# Designing a nanobody against an ArsR family regulator

Our target is an ArsR family transcriptional regulator from Armatimonas: MTNYTLDMPTLERIAPTIRVLSHPLRLRILDFLEKSGSPQRVTEIVDASEGAQQAIVSQQLKIMRDSGILSAERRGNCVYYSISNRASLYFLDCIRTHESN

Our starting nanobody, numbered sequentially along its chain, is: EVQLVESGGGLVQPGGSLRLSCAASGFELQYIASIGWVRRAPGKGEELVARIAPIDGSTSYADSVKGRFTISADISKNTAYLQMNSLRVEDTAVYYCARSSLIRALDVSEWKYWGQGTLVTVSS

Predicted complex (target, then binder):
């Protein structure tokens, strides 16, 4: 069996992403955005968040954007969010695989 | 409405080539976990042929097609492709484009939104 050793620069790069994603509403947003397969407006994300208030969802979206997990793009008079972080998609993949057992 | 529309199937001789296309609508390829091709041959179950993750370009192939088939995605056209070279009679099947919420979706059961399929017939 091959043992894998991650170097410290890699661990330092990944740890902040994991810290941000260690939050149920942020995970719910990530799950919704991947399933949607397209950028989504704040109101659509709020609707998918099962009762979370818009102000709280907007705060999480800003945190996730500032950390590089999400991108925001203006389209017309609306701001749209999408997943732009490779590690976040692999983390979601791990969660989905584990919970499907 | 999420739709995947396959095209490019047909009749070809062994050793020939075909290129299948999968036009996606209702979503954008750059934002999903993976898109791929599943085939169903007469009298056989489904086989995942190829998969690509648009976020990093990673791919995987069934052993039966490795080295002969190439999957790719064109984000600007919202279209995935399967280049099939050195075709064999056993490649005869209906080929379906499908999407998965898993980057490393290896099981056919993990694939959703199947298109109507395009028939590829390889015969002399």
């Amino acid at each position: 069996m091959t043992n894998y050793t991650l170097d410290m620069p890699t661990l330092e790069r990944i740890a902040p992403t994991i810290r941000v994603l260690s939050h149920p509403l942020r995970l719910r947003i990530l799950d919704f955005l991947e399933k949607s397969g397209s950028p989504q407006r704040v109101t659509e994300i709020v609707d998918a968040s099962e009762g979370a208030q818009q102000a709280i969802v907007s705060q999480q979206l800003k945190i996730m954007r500032d950390s590089g997990i999400l991108s925001a793009e203006r389209r017309g008079n609306c701001v749209y969010y999408s997943i732009s972080n490779r590690a976040s998609l692999y983390f979601l993949d791990c969660i989905r695989t584990h919970e499907s057992n | 409405e999420v739709q995947l529309v396959e095209s490019g199937g047909g009749l070809v001789q062994p050793g020939g080539s075909l290129r299948l296309s999968c036009a996606a609508s209702g979503f954008e390829l750059q934002y999903i976990a993976s898109i791929g091709w599943v085939r169903r041959a007469p009298g056989k179950g489904e086989e995942l042929v190829a998969r690509i993750a648009p976020i990093d370009g990673s791919t995987s192939y069934a052993d039966s097609v490795k080295g002969r088939f190439t999957i790719s995605a064109d984000i600007s056209k919202n279209t995935a492709y399967l280049q099939m070279n050195s075709l064999r009679v056993e490649d005869t099947a209906v080929y379906y484009c499908a999407r998965s919420s898993l980057i490393r979706a290896l099981d056919v059961s993990e694939w959703k939104y199947w298109g109507q399929g395009t028939l590829v017939t390889v015969s002399s």

Every structure and binding change here is a computed prediction, not a measurement.

## Tyr31His and Arg104Ala

Once we make Tyr31His and Arg104Ala, binding is expected to fall sharply relative to the starting design, our reference. There, binder Tyr31 rests against target Gly37, Ser38, Pro39 and Ser82, while binder Arg104 lies against target Tyr90 and forms a salt bridge with Asp93. The mutant has no reliable pose, and either mutation could be responsible.

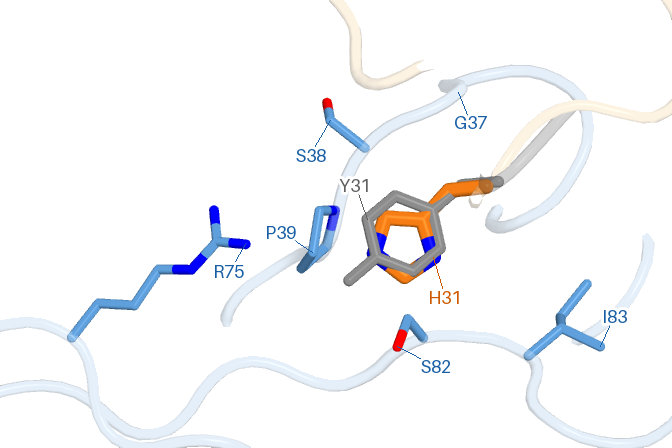
Tyr31His near target Gly37, Ser38, Pro39 and Ser82, with the old side chain gray, the new one orange and the target blue. Each close-up shows one of several predicted models, with close polar atoms joined by dashes; the description keeps to bonds found in a majority of the models.

## Tyr31Ser and Asp56Trp

With Tyr31Ser and Asp56Trp, the modelled complex seems much more loosely bound. In the reference, binder Asp56 makes a salt bridge to target Arg86 and a hydrogen bond to Tyr90. We remove its charge and the ring at binder position 31 together, and no convincing arrangement emerges.

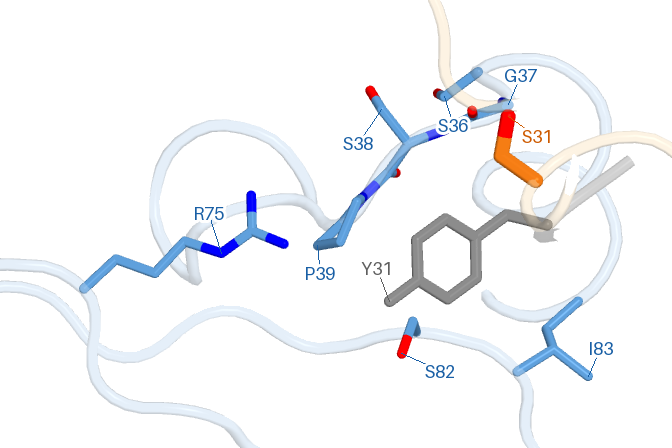
Tyr31Ser overlaid on the reference pose, near target Gly37, Ser38, Pro39 and Ser82.

## Glu28Asp and Ile103Leu

Glu28Asp with Ile103Leu versus the reference: predicted to be far weaker. Binder Glu28 bonds backbone to backbone with target Gly37. Binder Ile103 touches target Leu89 and Tyr90, and its backbone bonds to Asp93. Such conservative mutations could preserve all of this, so the contacts don't explain why the pose becomes uncertain.

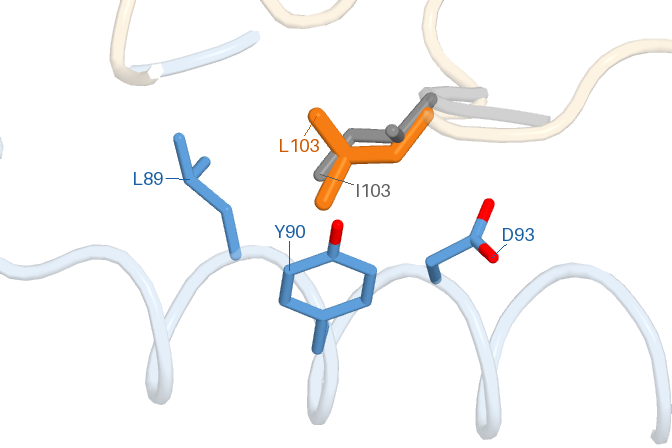
Ile103Leu beside target Leu89, Tyr90 and Asp93.

## Phe27Leu and Tyr31Phe

Once Phe27Leu and Tyr31Phe are in place, we expect a large drop in binding. Both original binder rings lean on the target loop at Gly37. The first ring may matter, or the hydroxyl on the second, but the mutant cannot be placed confidently and we cannot separate them.

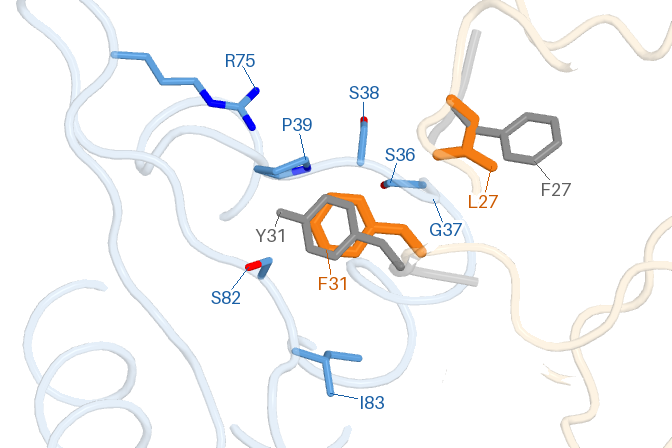
Phe27Leu and Tyr31Phe overlaid on the reference pose, near target Gly37, Ser38 and Pro39.

## Ile103Leu and Lys112Ala

With Ile103Leu and Lys112Ala, the predicted complex seems looser. Binder Leu103 keeps isoleucine's contacts and adds packing against target Asp93, while binder position 112 has no steady contact either way. Elsewhere, binder Asp56 loses its salt bridge to target Arg86, and binder Arg99 its bond to the backbone of target Glu34. Perhaps the altered branching nudges the interface.

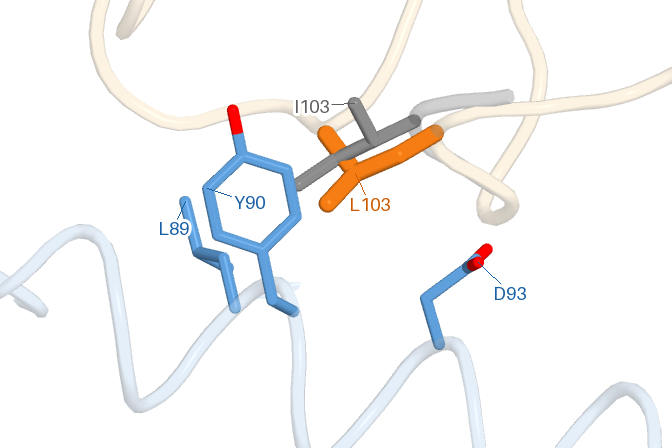
Ile103Leu among target Leu89, Tyr90 and Asp93.

## Arg99Leu and Ser101Arg

Set against the reference, Arg99Leu with Ser101Arg is computed to bind far more weakly. Binder Arg99 normally bonds to the backbone of target Glu34 and Lys35, which leucine's side chain cannot do. Binder Ser101 bonds to target Glu34 and, through its backbone, Arg96. Without a dependable pose, we cannot say what survives.

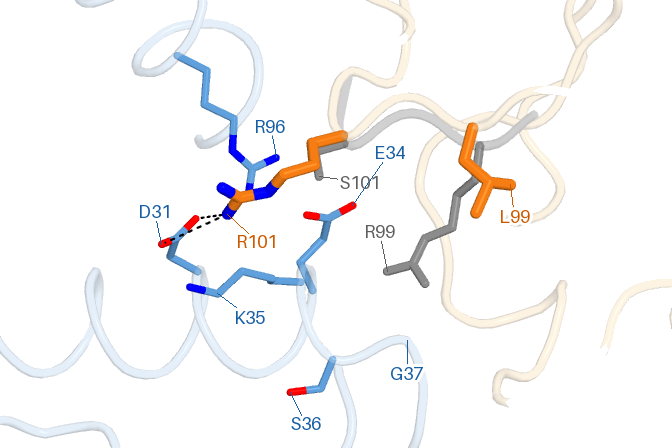
Arg99Leu and Ser101Arg near target Glu34, Lys35 and Arg96.

## Ile32Leu and Ile103Lys

Once we introduce Ile32Leu and Ile103Lys, binding is expected to decrease steeply. Binder Ile32 only grazes target Glu34 and Gly37. Lysine brings a charge to where binder Ile103 meets the hydrophobic surface of target Leu89 and Tyr90, a plausible mismatch, although the mutant's placement is uncertain.

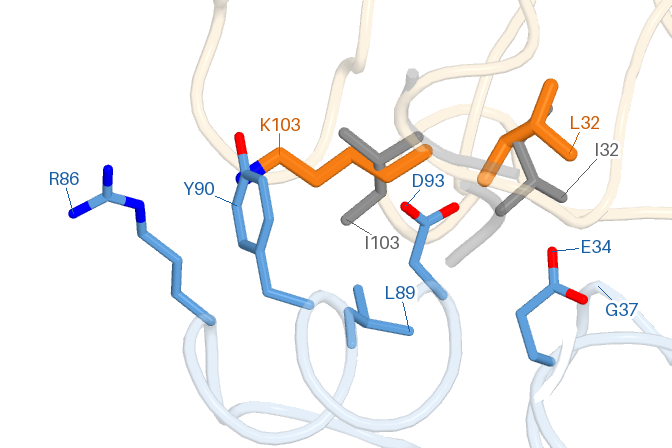
Ile32Leu and Ile103Lys overlaid on the reference pose, near target Glu34, Gly37, Leu89 and Tyr90.

## Phe27Leu and Asp56Trp

With Phe27Leu and Asp56Trp, the computed complex looks far looser. The binder gives up a ring against target Gly37 and a negative charge beside target Arg86, and finds no clear pose. Both mutations have now fared poorly with different partners, but neither has been isolated.

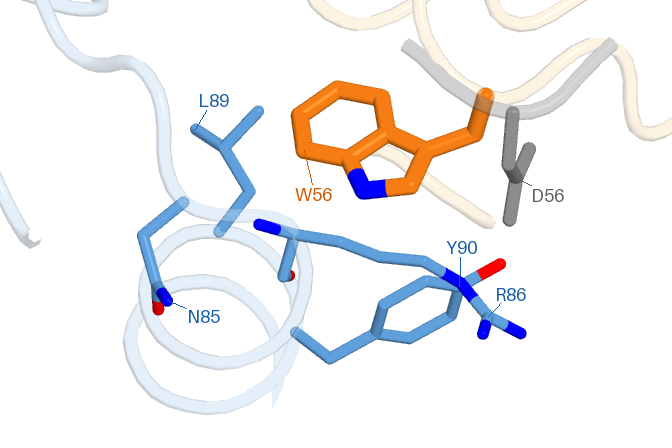
Asp56Trp overlaid on the reference pose, near target Arg86, Leu89 and Tyr90.

## Glu28Asp and Ala33Leu

Glu28Asp with Ala33Leu versus the reference: predicted to be stronger. Binder Asp28 keeps the backbone bond to target Gly37. Binder Leu33 keeps alanine's backbone bond and packing with target Glu34, and now reaches Leu89 and Asp93. Filling that space probably helps, though the mutations come together.

Nearby, binder Ile55 gains a backbone bond to target Arg86, and binder Ile55 and Asp56 both settle against target Tyr90. Binder Asp56 loses its packing and salt bridge with target Arg86, and binder Arg99 its bond to target Glu34, so those contacts appear dispensable. We carry both mutations forward in a new reference.

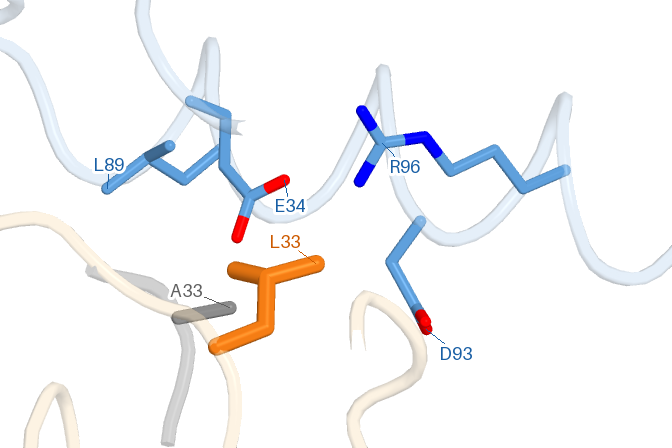
Ala33Leu beside target Glu34, Leu89, Asp93 and Arg96.

## Gly26Leu and Tyr31Leu

Once Gly26Leu and Tyr31Leu are added, expected binding falls far below the new reference. Binder position 26 only brushes the target before and after. Binder Leu31, however, loses tyrosine's packing on target Gly37, Ser38, Pro39 and Ser82 and merely grazes Ile83, which is the likelier cost.

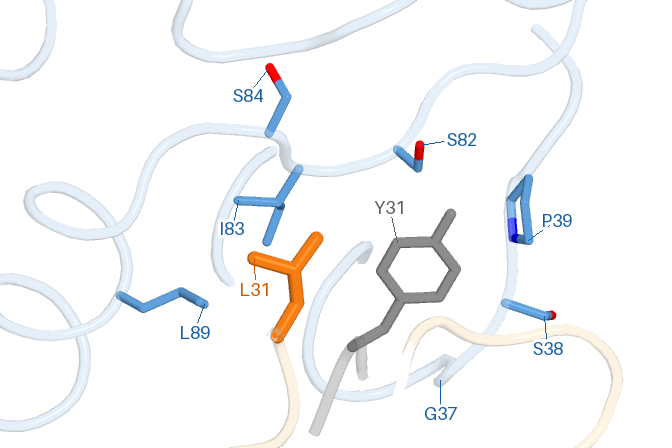
Tyr31Leu near target Gly37, Ser38, Pro39, Ser82 and Ile83.

## Arg99Lys and Ser101Pro

With Arg99Lys and Ser101Pro, the modelled complex seems much more loosely held. Lysine keeps the charge but may miss arginine's bond to the backbone of target Lys35. Proline removes the hydroxyl that meets target Glu34 and constrains the binder backbone beside target Arg96. Either could explain the poorly defined pose.

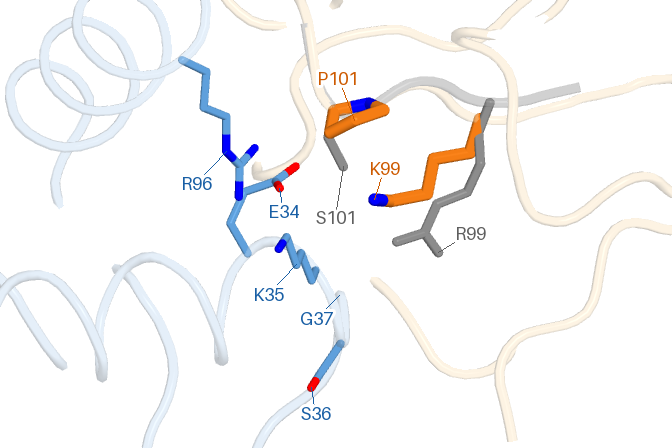
Arg99Lys and Ser101Pro near target Glu34, Lys35 and Arg96.

## Arg99Asp and Ile103Tyr

Compared with the reference, Arg99Asp with Ile103Tyr is predicted to be far weaker. Aspartate cannot donate arginine's hydrogen bond to target Lys35 and may repel Glu34. Tyrosine may crowd isoleucine's place against target Tyr90 and Asp93. We have no trustworthy pose to check either idea.

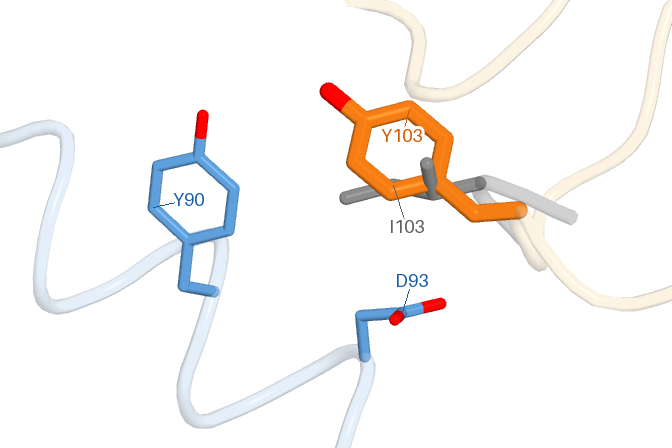
Ile103Tyr overlaid on the reference pose, beside target Tyr90 and Asp93.

## Tyr31Leu and Leu33Ser

Once we make Tyr31Leu and Leu33Ser, binding is expected to decrease. This time binder Leu31 retains tyrosine's contacts. Binder Ser33 adds a hydrogen bond to target Glu34 but loses leucine's packing, while binder Ile55 loses its bond to target Arg86 and contact with Tyr90. The salt bridge from binder Asp56 to target Arg86 returns, apparently without making up the difference.

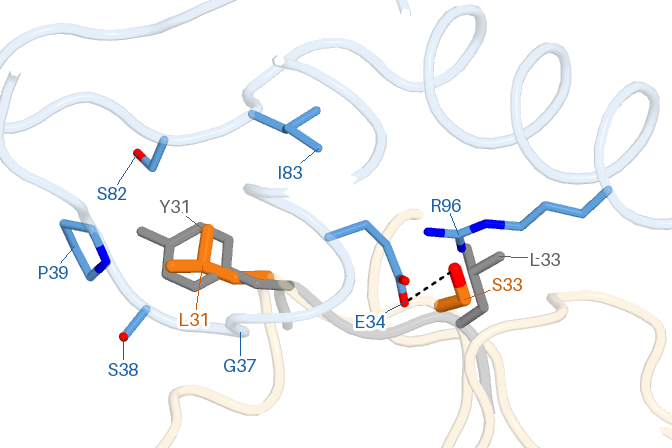
Tyr31Leu and Leu33Ser near target Glu34, Gly37, Pro39 and Ser82.

## Gly26Asp and Asp56Tyr

With Gly26Asp and Asp56Tyr, the predicted complex seems far looser. Binder Gly26 hardly touches the target, though its flexibility could matter to its own loop. Tyrosine may be too bulky where binder Asp56 bonds to target Tyr90. The mutant's position remains unresolved.

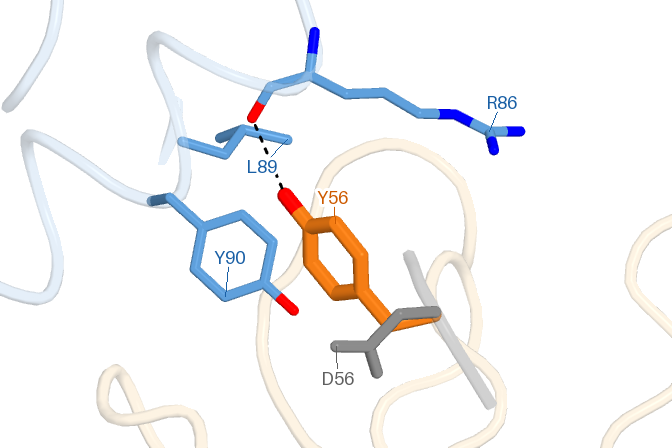
Asp56Tyr near target Arg86, Leu89 and Tyr90.

## Leu33Arg and Ser101Tyr

Leu33Arg with Ser101Tyr versus the reference: computed to be much weaker. Binder Leu33 sits between acidic target Glu34 and Asp93 but also against Leu89, where a long, charged arginine may fit badly. Tyrosine meanwhile replaces the serine bonded to target Glu34, and no reliable pose emerges.

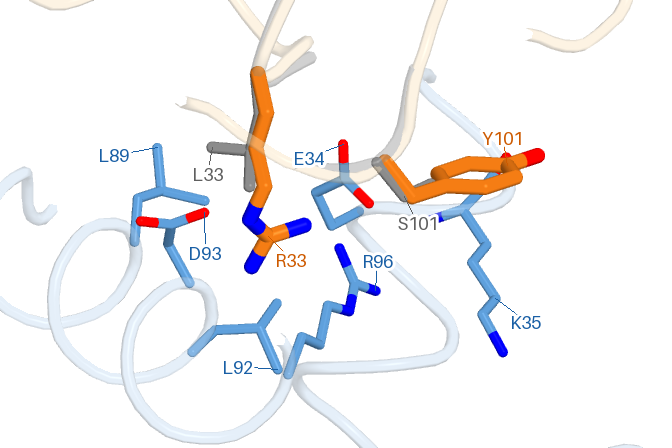
Leu33Arg and Ser101Tyr overlaid on the reference pose, near target Glu34, Lys35, Leu89 and Asp93.

## Ile55Phe and Ser101Phe

Once Ile55Phe and Ser101Phe are in place, binding is expected to increase greatly. Binder Phe55 keeps the backbone bond to target Arg86 and contacts with Leu89 and Tyr90, and now also lies against Arg86. Binder Phe101 trades serine's bond to target Glu34 for packing on Lys35, keeping its backbone bond to Arg96.

Binder Arg99 also regains its bond to the backbone of target Glu34 and forms a salt bridge with that residue. Aromatic rings suit the long side chains of arginine and lysine, so both mutations may contribute. This mutant becomes the reference.

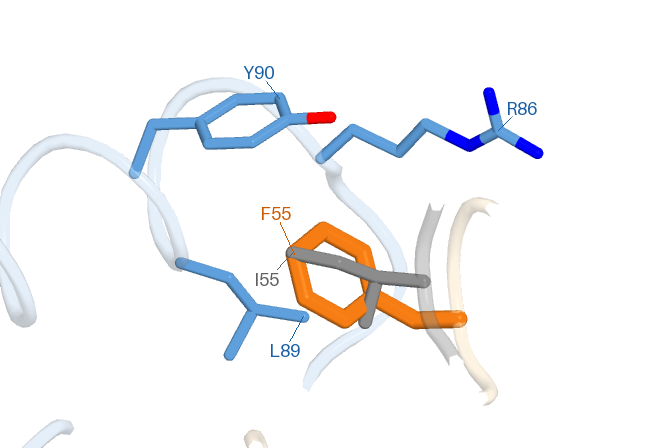
Ile55Phe beside target Arg86, Leu89 and Tyr90.

## Leu33Asn and Asp56Ser

With Leu33Asn and Asp56Ser, the modelled complex seems much more loosely bound. Asparagine puts a polar group where leucine meets target Leu89, and serine may be too short for aspartate's bond to target Tyr90. Both explanations are tentative, since the pose is uncertain.

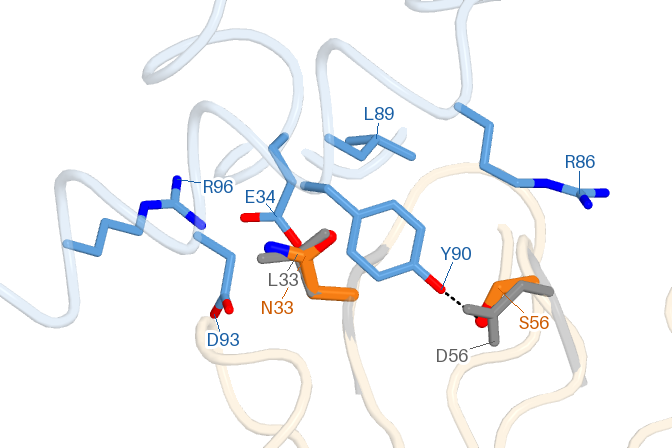
Leu33Asn and Asp56Ser near target Glu34, Leu89, Tyr90 and Asp93.

## Tyr31Leu and Leu33Ile

Against the reference, Tyr31Leu with Leu33Ile is predicted to be far weaker. We lose the ring on the target loop around Pro39, and isoleucine, branching nearer the backbone, may fit less well against target Glu34, Leu89 and Asp93. With no convincing pose, we cannot apportion the loss.

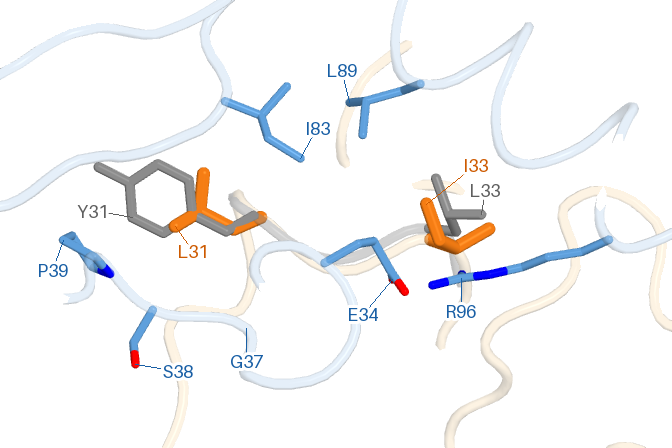
Tyr31Leu and Leu33Ile overlaid on the reference pose, near target Glu34, Gly37, Pro39 and Leu89.

## What this target wants from a binder

Our best design carries Glu28Asp, Ala33Leu, Ile55Phe and Ser101Phe. It has a confidently modelled interface and is predicted to bind far better than the start.

Its sequence is: EVQLVESGGGLVQPGGSLRLSCAASGFDLQYILSIGWVRRAPGKGEELVARIAPFDGSTSYADSVKGRFTISADISKNTAYLQMNSLRVEDTAVYYCARSFLIRALDVSEWKYWGQGTLVTVSS

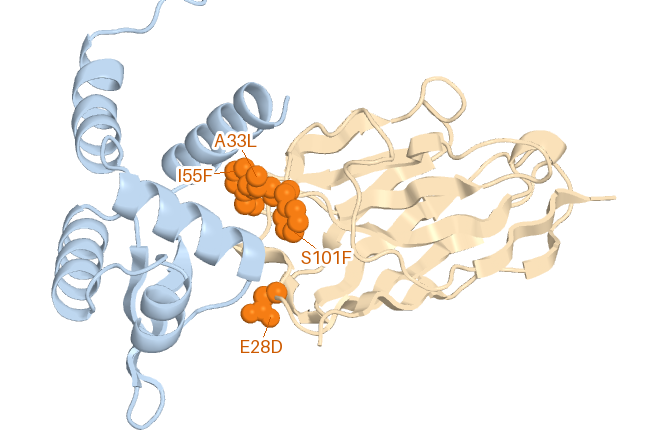
The whole final complex, target pale blue and binder pale orange, with side chains that differ from the start as orange spheres.

The predictions favor hydrophobic packing around the target helix bearing Arg86, Leu89, Tyr90 and Asp93, supplied by binder Leu33, Phe55 and Ile103, with binder Leu102 against target Arg96. They also favor binder Phe101 against target Lys35, and the rings of binder Phe27 and Tyr31 on the target loop at Gly37.

Among polar contacts, they favor binder Arg99 at target Glu34 and Lys35, binder Asp56 at target Tyr90, and backbone hydrogen bonds such as that from binder Asp28 to target Gly37. A salt bridge to target Arg86 appears optional.

They discourage replacing binder Tyr31, Asp56 or Arg99, putting polar side chains at position 33, or adding charge or bulk at 103. Even swaps between leucine and isoleucine deserve caution. Because every mutant changes two positions, each of these preferences remains an inference.